# Interface edits in a nanobody designed against a CGGC domain-containing protein

Target, a CGGC domain-containing protein: MKKIAILACKMIREQNLCPADAKCLVALSRKEGEFERYKNDDVSILGIMDCGGCEGNKTRAICSLLLFKTQLVALKENIDVLHIGTCMMKFCPRKDDIIAAVKEKAGIEIIEGTHKYAPPTIFGN

Starting nanobody (numbered sequentially, not by an antibody scheme): QVQLVESGGGLVQAGGSLRLSCAASGFTVYDKYSAWYRQAPGKEREWVAAIGIYGLYTKYADSVKGRFTISRDNAKNTVYLQMNSLKPEDTAVYYCYVVYDEYYWGQGTQVTVSA

All structures and outcomes described here were predicted by computation, and none was measured in an experiment.

## 1. Mutant T28H

The CDR1 edit T28H left the score essentially unchanged. Threonine only grazed target N125, and the larger histidine did no more. Elsewhere, binder E44 lost its salt bridge to target R94 at no evident cost. The starting sequence remained the working design.

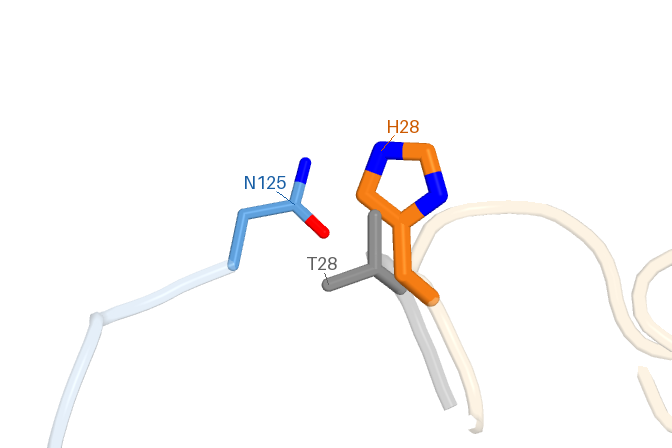
T28H near target N125, with the old side chain in gray, the new one in orange and the target in blue. Dashes in these pictures mark polar contacts in a single prediction; the discussion ignores those that don't recur across predictions.

## 2. Mutant Y54I

Y54I, in CDR2, scored on a par with the working design and was not retained. Neither the aromatic nor the branched aliphatic side chain made a consistent contact with the target. Nearby binder Y57 gained a hydrogen bond to target E14, without a clear benefit.

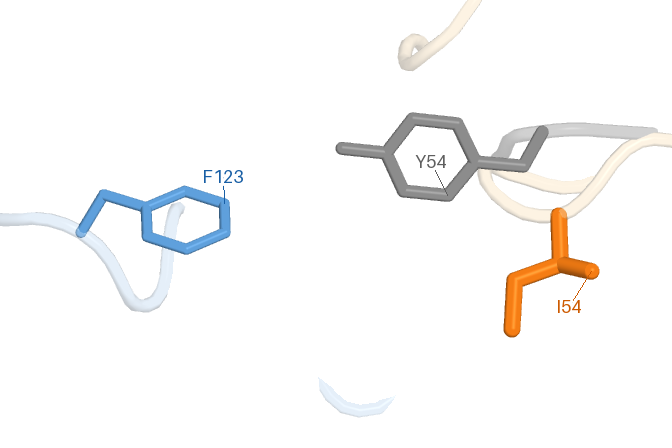
Y54I shown with target F123.

## 3. Mutant Y97F

The CDR3 mutant Y97F was far inferior by the score and was discarded. Binder Y97 had rested against target P93 and formed a hydrogen bond to the backbone of target F91. With phenylalanine, the nanobody could not be placed reliably on the target. Because the edit removed only the hydroxyl group, that hydrogen bond was probably an important anchor.

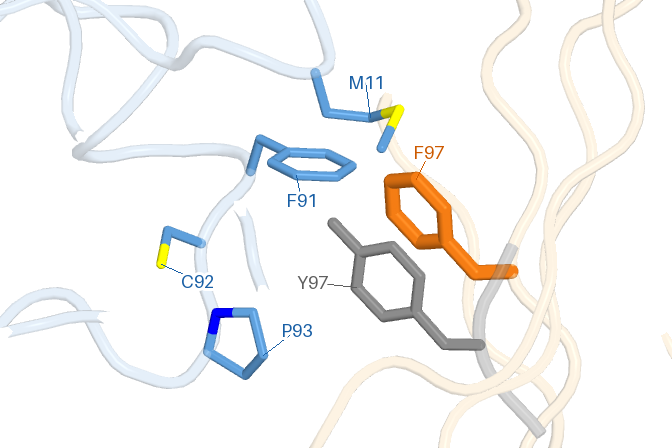
Y97F shown with target M11, F91, C92 and P93.

## 4. Mutant Y103N

Y103N, in CDR3, was about level with the working design and was not adopted. The tyrosine had packed against target K90 and F91. Asparagine kept the F91 contact and hydrogen-bonded to the K90 backbone, so a polar interaction may have offset the loss of the ring.

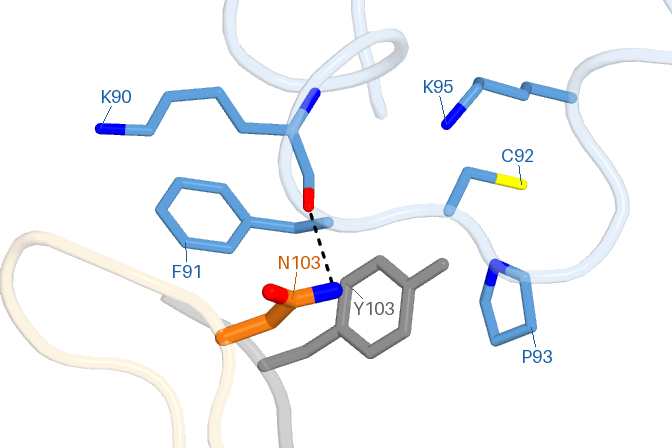
Y103N shown with target K90, F91, C92, P93 and K95.

## 5. Mutant Y103L

Y103L was superior by the score and became the working design. Leucine gave up the tyrosine's contact with target K90 but still lay against target F91, while binder Y97 gained packing against target M11. A compact nonpolar side chain may have suited the F91 ring and allowed CDR3 to settle closer to the methionine.

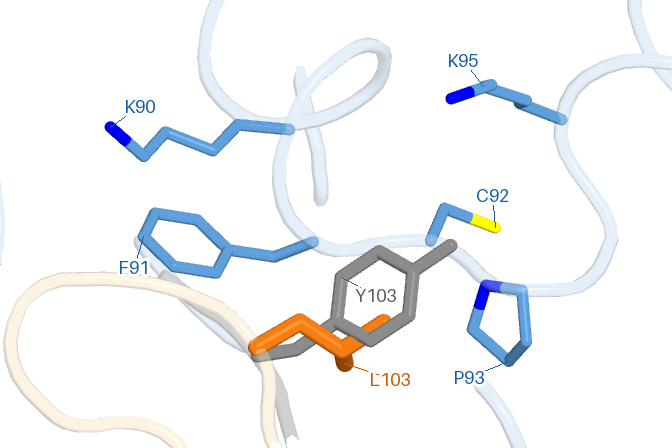
Y103L shown with target K90, F91, C92, P93 and K95.

## 6. Mutant K32S

By the score, the CDR1 edit K32S was inferior, and the working design stayed as it was. Neither lysine nor serine engaged the target steadily. Binder I53 gained packing against target L17, and binder Y57 a hydrogen bond to target Q15, so the contacts did not explain the decline.

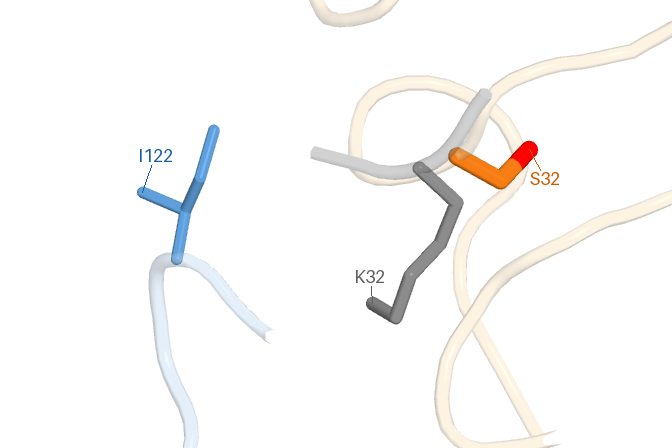
K32S shown with target I122.

## 7. Mutant K32S/I53K/G55D

K32S/I53K/G55D proved superior by the score, and all three edits joined Y103L in the working design. In CDR2, K53 preserved the main-chain hydrogen bond that isoleucine had made to target Q15. It also packed against Q15 and formed a hydrogen bond to its backbone, interactions that suit a long side chain ending in an amine. Binder S32 and D55, like their predecessors, had no stable target contact.

Elsewhere, binder Y57 gained a hydrogen bond to target Q15, and binder K59 packed against target E55. The fuller engagement of Q15 was a plausible source of the gain, but I53K and G55D were not tested separately, so no single edit could be credited.

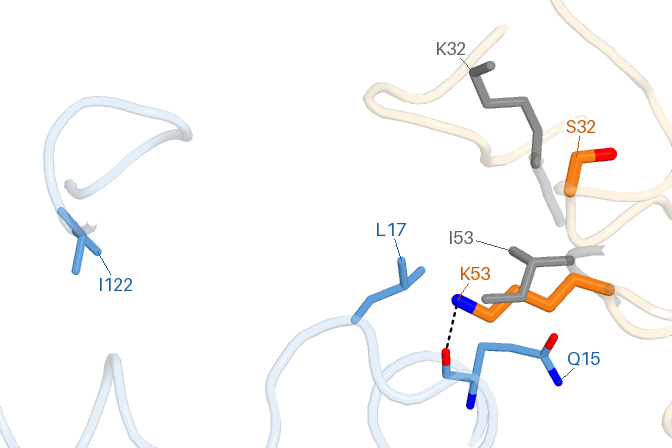
I53K and K32S shown with target Q15, L17 and I122.

## 8. Mutant L56N

The CDR2 edit L56N gave a design superior by the score and was carried forward. Leucine had only brushed target E14 and Q15, whereas asparagine formed a hydrogen bond to Q15. A small amide probably matched this polar stretch of helix better than a hydrocarbon did. The gain came even though binder K59 lost its packing against target E55.

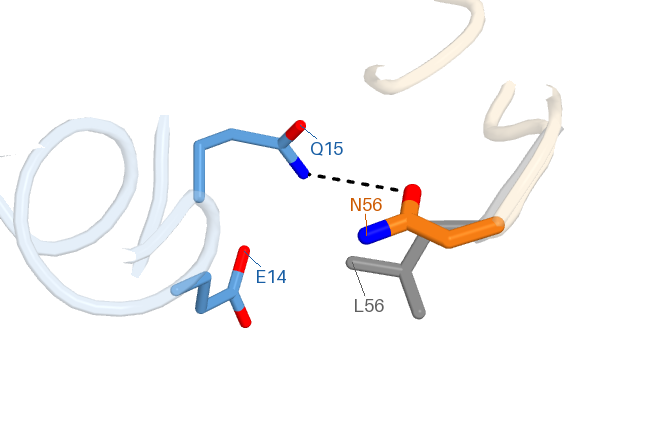
L56N shown with target E14 and Q15.

## 9. Mutant D31G/G52T/Y97K

D31G/G52T/Y97K was far inferior by the score, yielded no dependable model of the complex and was rejected. In the working design, D31 of CDR1 had no steady partner, G52 of CDR2 lay at the edge of target Q15, and binder Y97 contacted target M11 and the F91 backbone. A charged, flexible lysine was probably a poor substitute at that largely nonpolar site, although the other edits could have contributed.

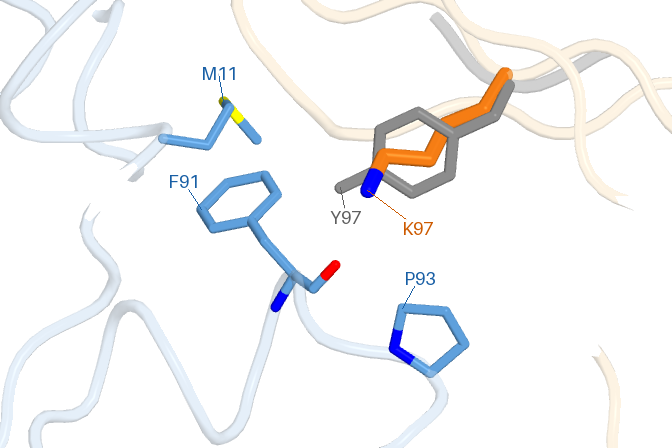
Y97K, laid onto the working design's pose, with target M11, F91 and P93.

## 10. Mutant G52S

G52S was inferior by the score and was not kept. Serine, like glycine, made only marginal contact with target Q15. However, binder N56 lost its hydrogen bond to Q15, and binder Y57 lost both its hydrogen bond and its packing with target E14. Even a small side chain at position 52 appeared to disturb the rest of CDR2.

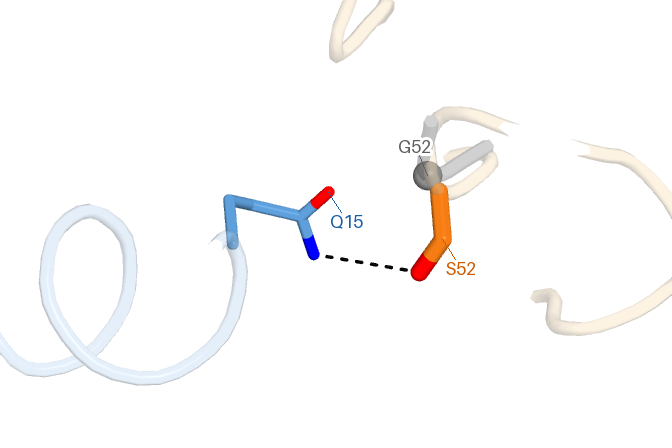
G52S shown with target Q15.

## 11. Mutant G52D/Y97H/Y100W

The score placed G52D/Y97H/Y100W far below the working design, and it was dropped. No reliable binding mode emerged, so new contacts could not be assigned. Histidine may have been too short to reproduce the tyrosine's bond to the target F91 backbone, and aspartate added bulk and charge near target Q15. Binder Y100, in CDR3, had no consistent contact to lose. The effects of the edits could not be separated.

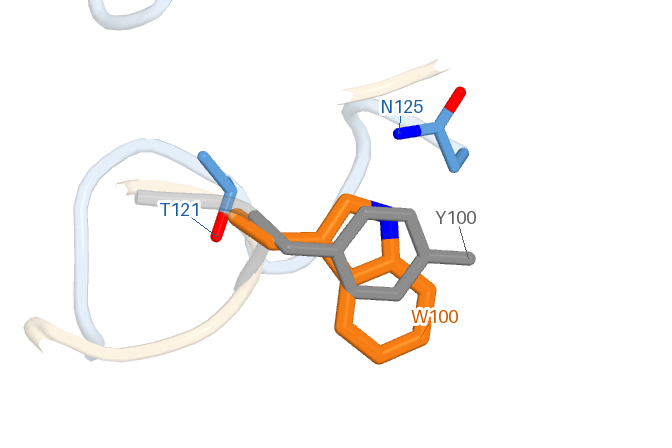
Y100W, laid onto the working design's pose, with target T121 and N125.

## 12. Mutant G52K/Y100E/D101Y

G52K/Y100E/D101Y was inferior by the score and was set aside. Each edited residue gained some contact: K52 packed against target Q15, E100 grazed target L17, and Y101 lay against target P119, which aspartate had scarcely reached. Binder K53 also gained a hydrogen bond to the Q15 backbone.

As with G52S, however, binder N56 lost its bond to target Q15, and binder Y57 lost its bond and packing with target E14. The repeated pattern suggested that these CDR2 interactions depended on glycine and outweighed the added contacts.

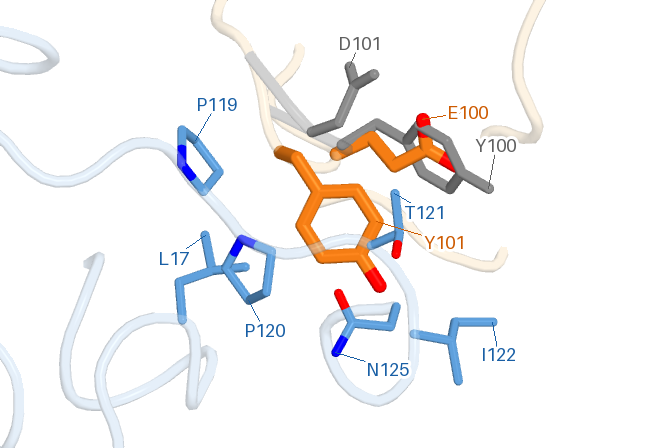
D101Y and Y100E shown with target L17, P119, P120, T121, I122 and N125.

## 13. Mutant K53P

K53P was markedly inferior by the score and was discarded. Lysine had packed against target Q15 and bonded to it through the main chain, while the proline mutant gave no trustworthy complex. Proline lacks a backbone amide hydrogen and restricts loop geometry, either of which could have broken this interaction.

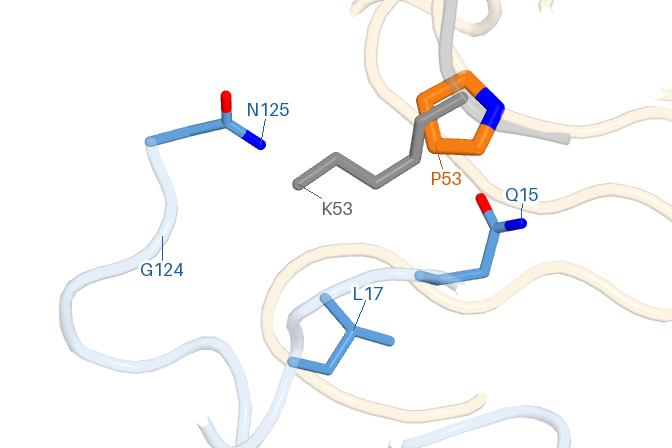
K53P, laid onto the working design's pose, with target Q15, L17, G124 and N125.

## 14. Mutant Y57L

With Y57L in CDR2, the design was inferior by the score, and tyrosine was retained. Y57 had provided hydrogen bonds and packing to both target E14 and Q15, whereas leucine only skimmed E14. The shorter side chain, with no polar group, apparently could replace neither the ring nor its hydroxyl.

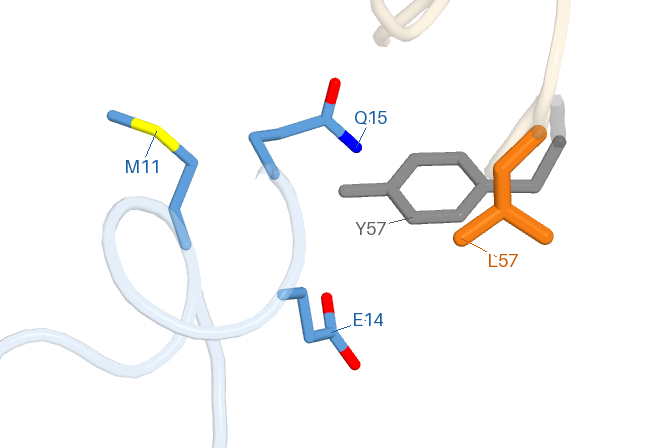
Y57L shown with target M11, E14 and Q15.

## 15. Mutant K53N

K53N came out far inferior by the score and was not adopted. Asparagine retained the main-chain hydrogen bond and packing with target Q15, and even added a bond to its backbone. Binder N56, however, lost its own bond to Q15. The shorter side chain may have rearranged the local network, but the contacts did not fully account for so large a drop.

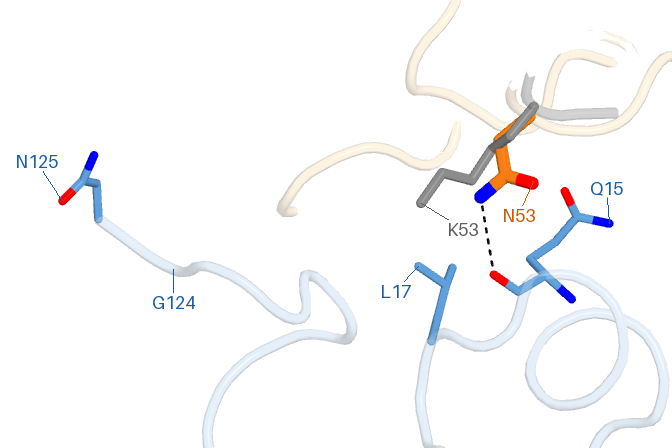
K53N shown with target Q15, L17, G124 and N125.

## 16. Mutant G52L

G52L was inferior by a wide margin in the score, and glycine stayed in the working design. Glycine had made only slight contact with target Q15, yet leucine left the nanobody without a credible position on the target. Together with G52S, this suggested that CDR2 needed the small size or backbone freedom of glycine.

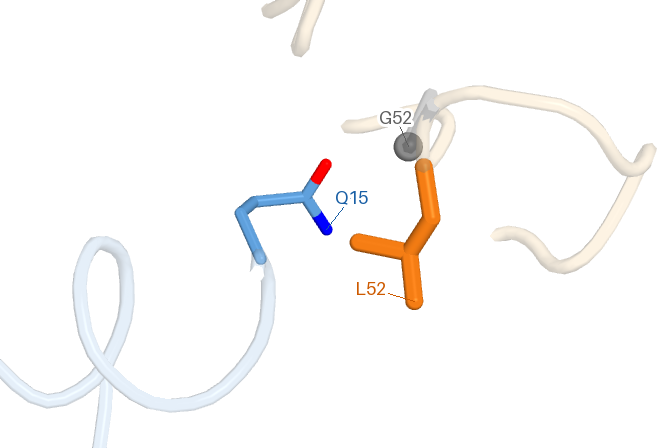
G52L shown with target Q15.

## 17. Mutant Y97N

By the score, Y97N was far inferior, and it was rejected. Asparagine made no lasting contact, forfeiting both the packing against target M11 and the bond to the target F91 backbone. Binder V99 picked up contact with target M11, and binder L103 with target P93, but these did not compensate. A polar group seemed insufficient without the reach of the tyrosine ring.

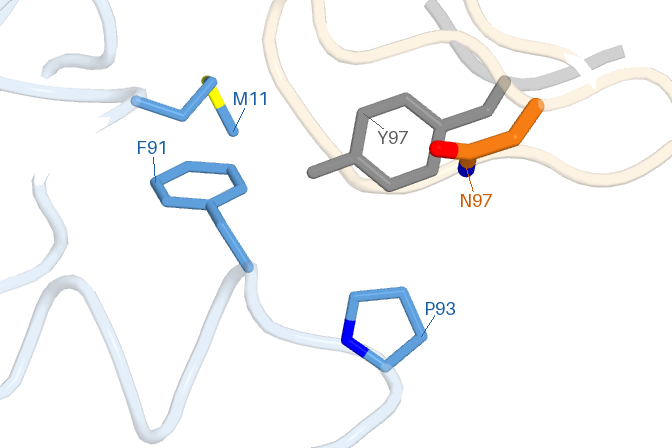
Y97N shown with target M11, F91 and P93.

## 18. Mutant Y33T/Y57K/L103V

Y33T/Y57K/L103V was greatly inferior by the score and was not carried forward. Its complex could not be modelled with confidence. The edits removed the CDR1 ring that had covered target M11 and Q15, replaced the CDR2 tyrosine that had engaged target E14 and Q15, and shortened the CDR3 side chain on target F91. Several parts of the interface were probably weakened at once, and no one edit could be blamed.

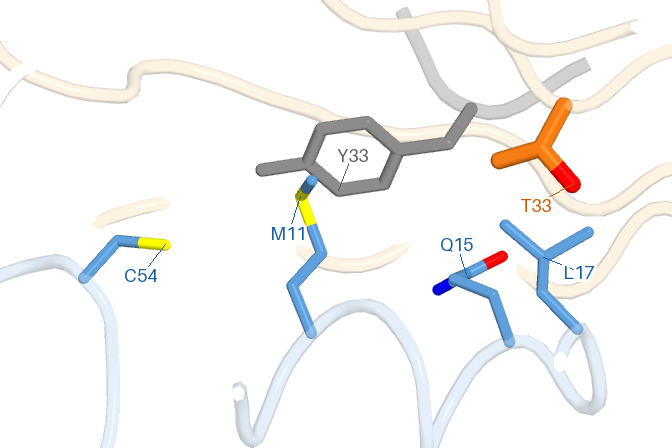
Y33T shown with target M11, Q15, L17 and C54.

## 19. Mutant Y54F

Y54F made no appreciable difference to the score, and the working design was unchanged. Neither ring held a steady contact with the target. As with Y54I, this pointed to a tolerant position within an otherwise sensitive loop.

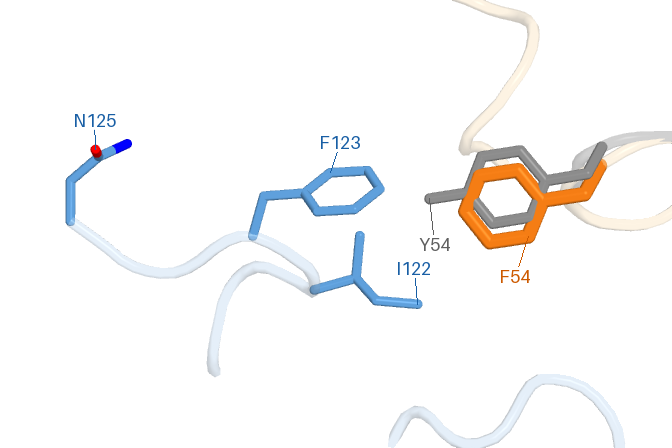
Y54F shown with target I122, F123 and N125.

## Final design and target preferences

The best design carried K32S/I53K/G55D/L56N/Y103L. It was far superior to the starting nanobody by the score, and its interface was predicted with confidence.

Final nanobody: QVQLVESGGGLVQAGGSLRLSCAASGFTVYDSYSAWYRQAPGKEREWVAAIGKYDNYTKYADSVKGRFTISRDNAKNTVYLQMNSLKPEDTAVYYCYVVYDELYWGQGTQVTVSA

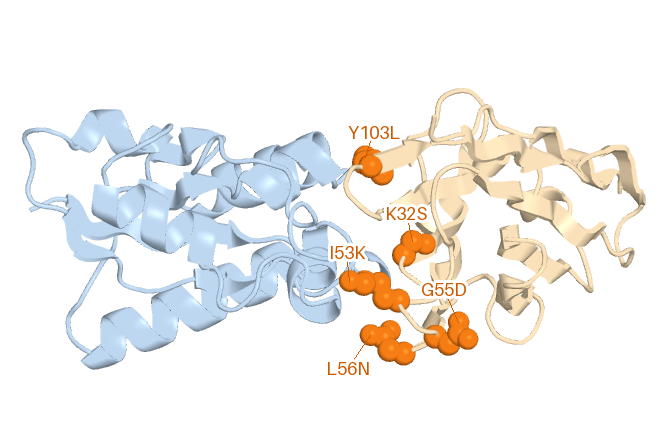
The final complex, with the target in pale blue, the binder in pale orange and the side chains that differ from the start as orange spheres.

The predictions favored a binder that met target M11, F91 and P93 with nonpolar surface and a well-placed hydrogen bond. Binder Y97 supplied both, packing against M11 and bonding to the F91 backbone. Around it, binder V99 and L103 covered F91, with leucine preferred to tyrosine or asparagine at 103, and binder Y33 spanned target M11 and Q15.

At target E14 and Q15, the predictions favored a polar CDR2 network, with lysine at 53, asparagine at 56 and tyrosine at 57, apparently supported by glycine at 52. Binder K59 formed salt bridges with target E14 and E55. Further packing came from binder Y37 and W105 on target P93, binder W47 on target C54 and E55, binder E44 on target R94, and binder E102 on target P119. These positions and K59 were never edited, so their preferences remained untested.

The changes to avoid, according to the predictions, were removing the hydroxyl or ring of binder Y97, adding a side chain at 52, placing proline or asparagine at 53, and exchanging Y57 for leucine. Binder positions 28 and 54 tolerated the edits tried, and extra contacts did not improve predicted binding when the existing CDR2 hydrogen bonds were lost.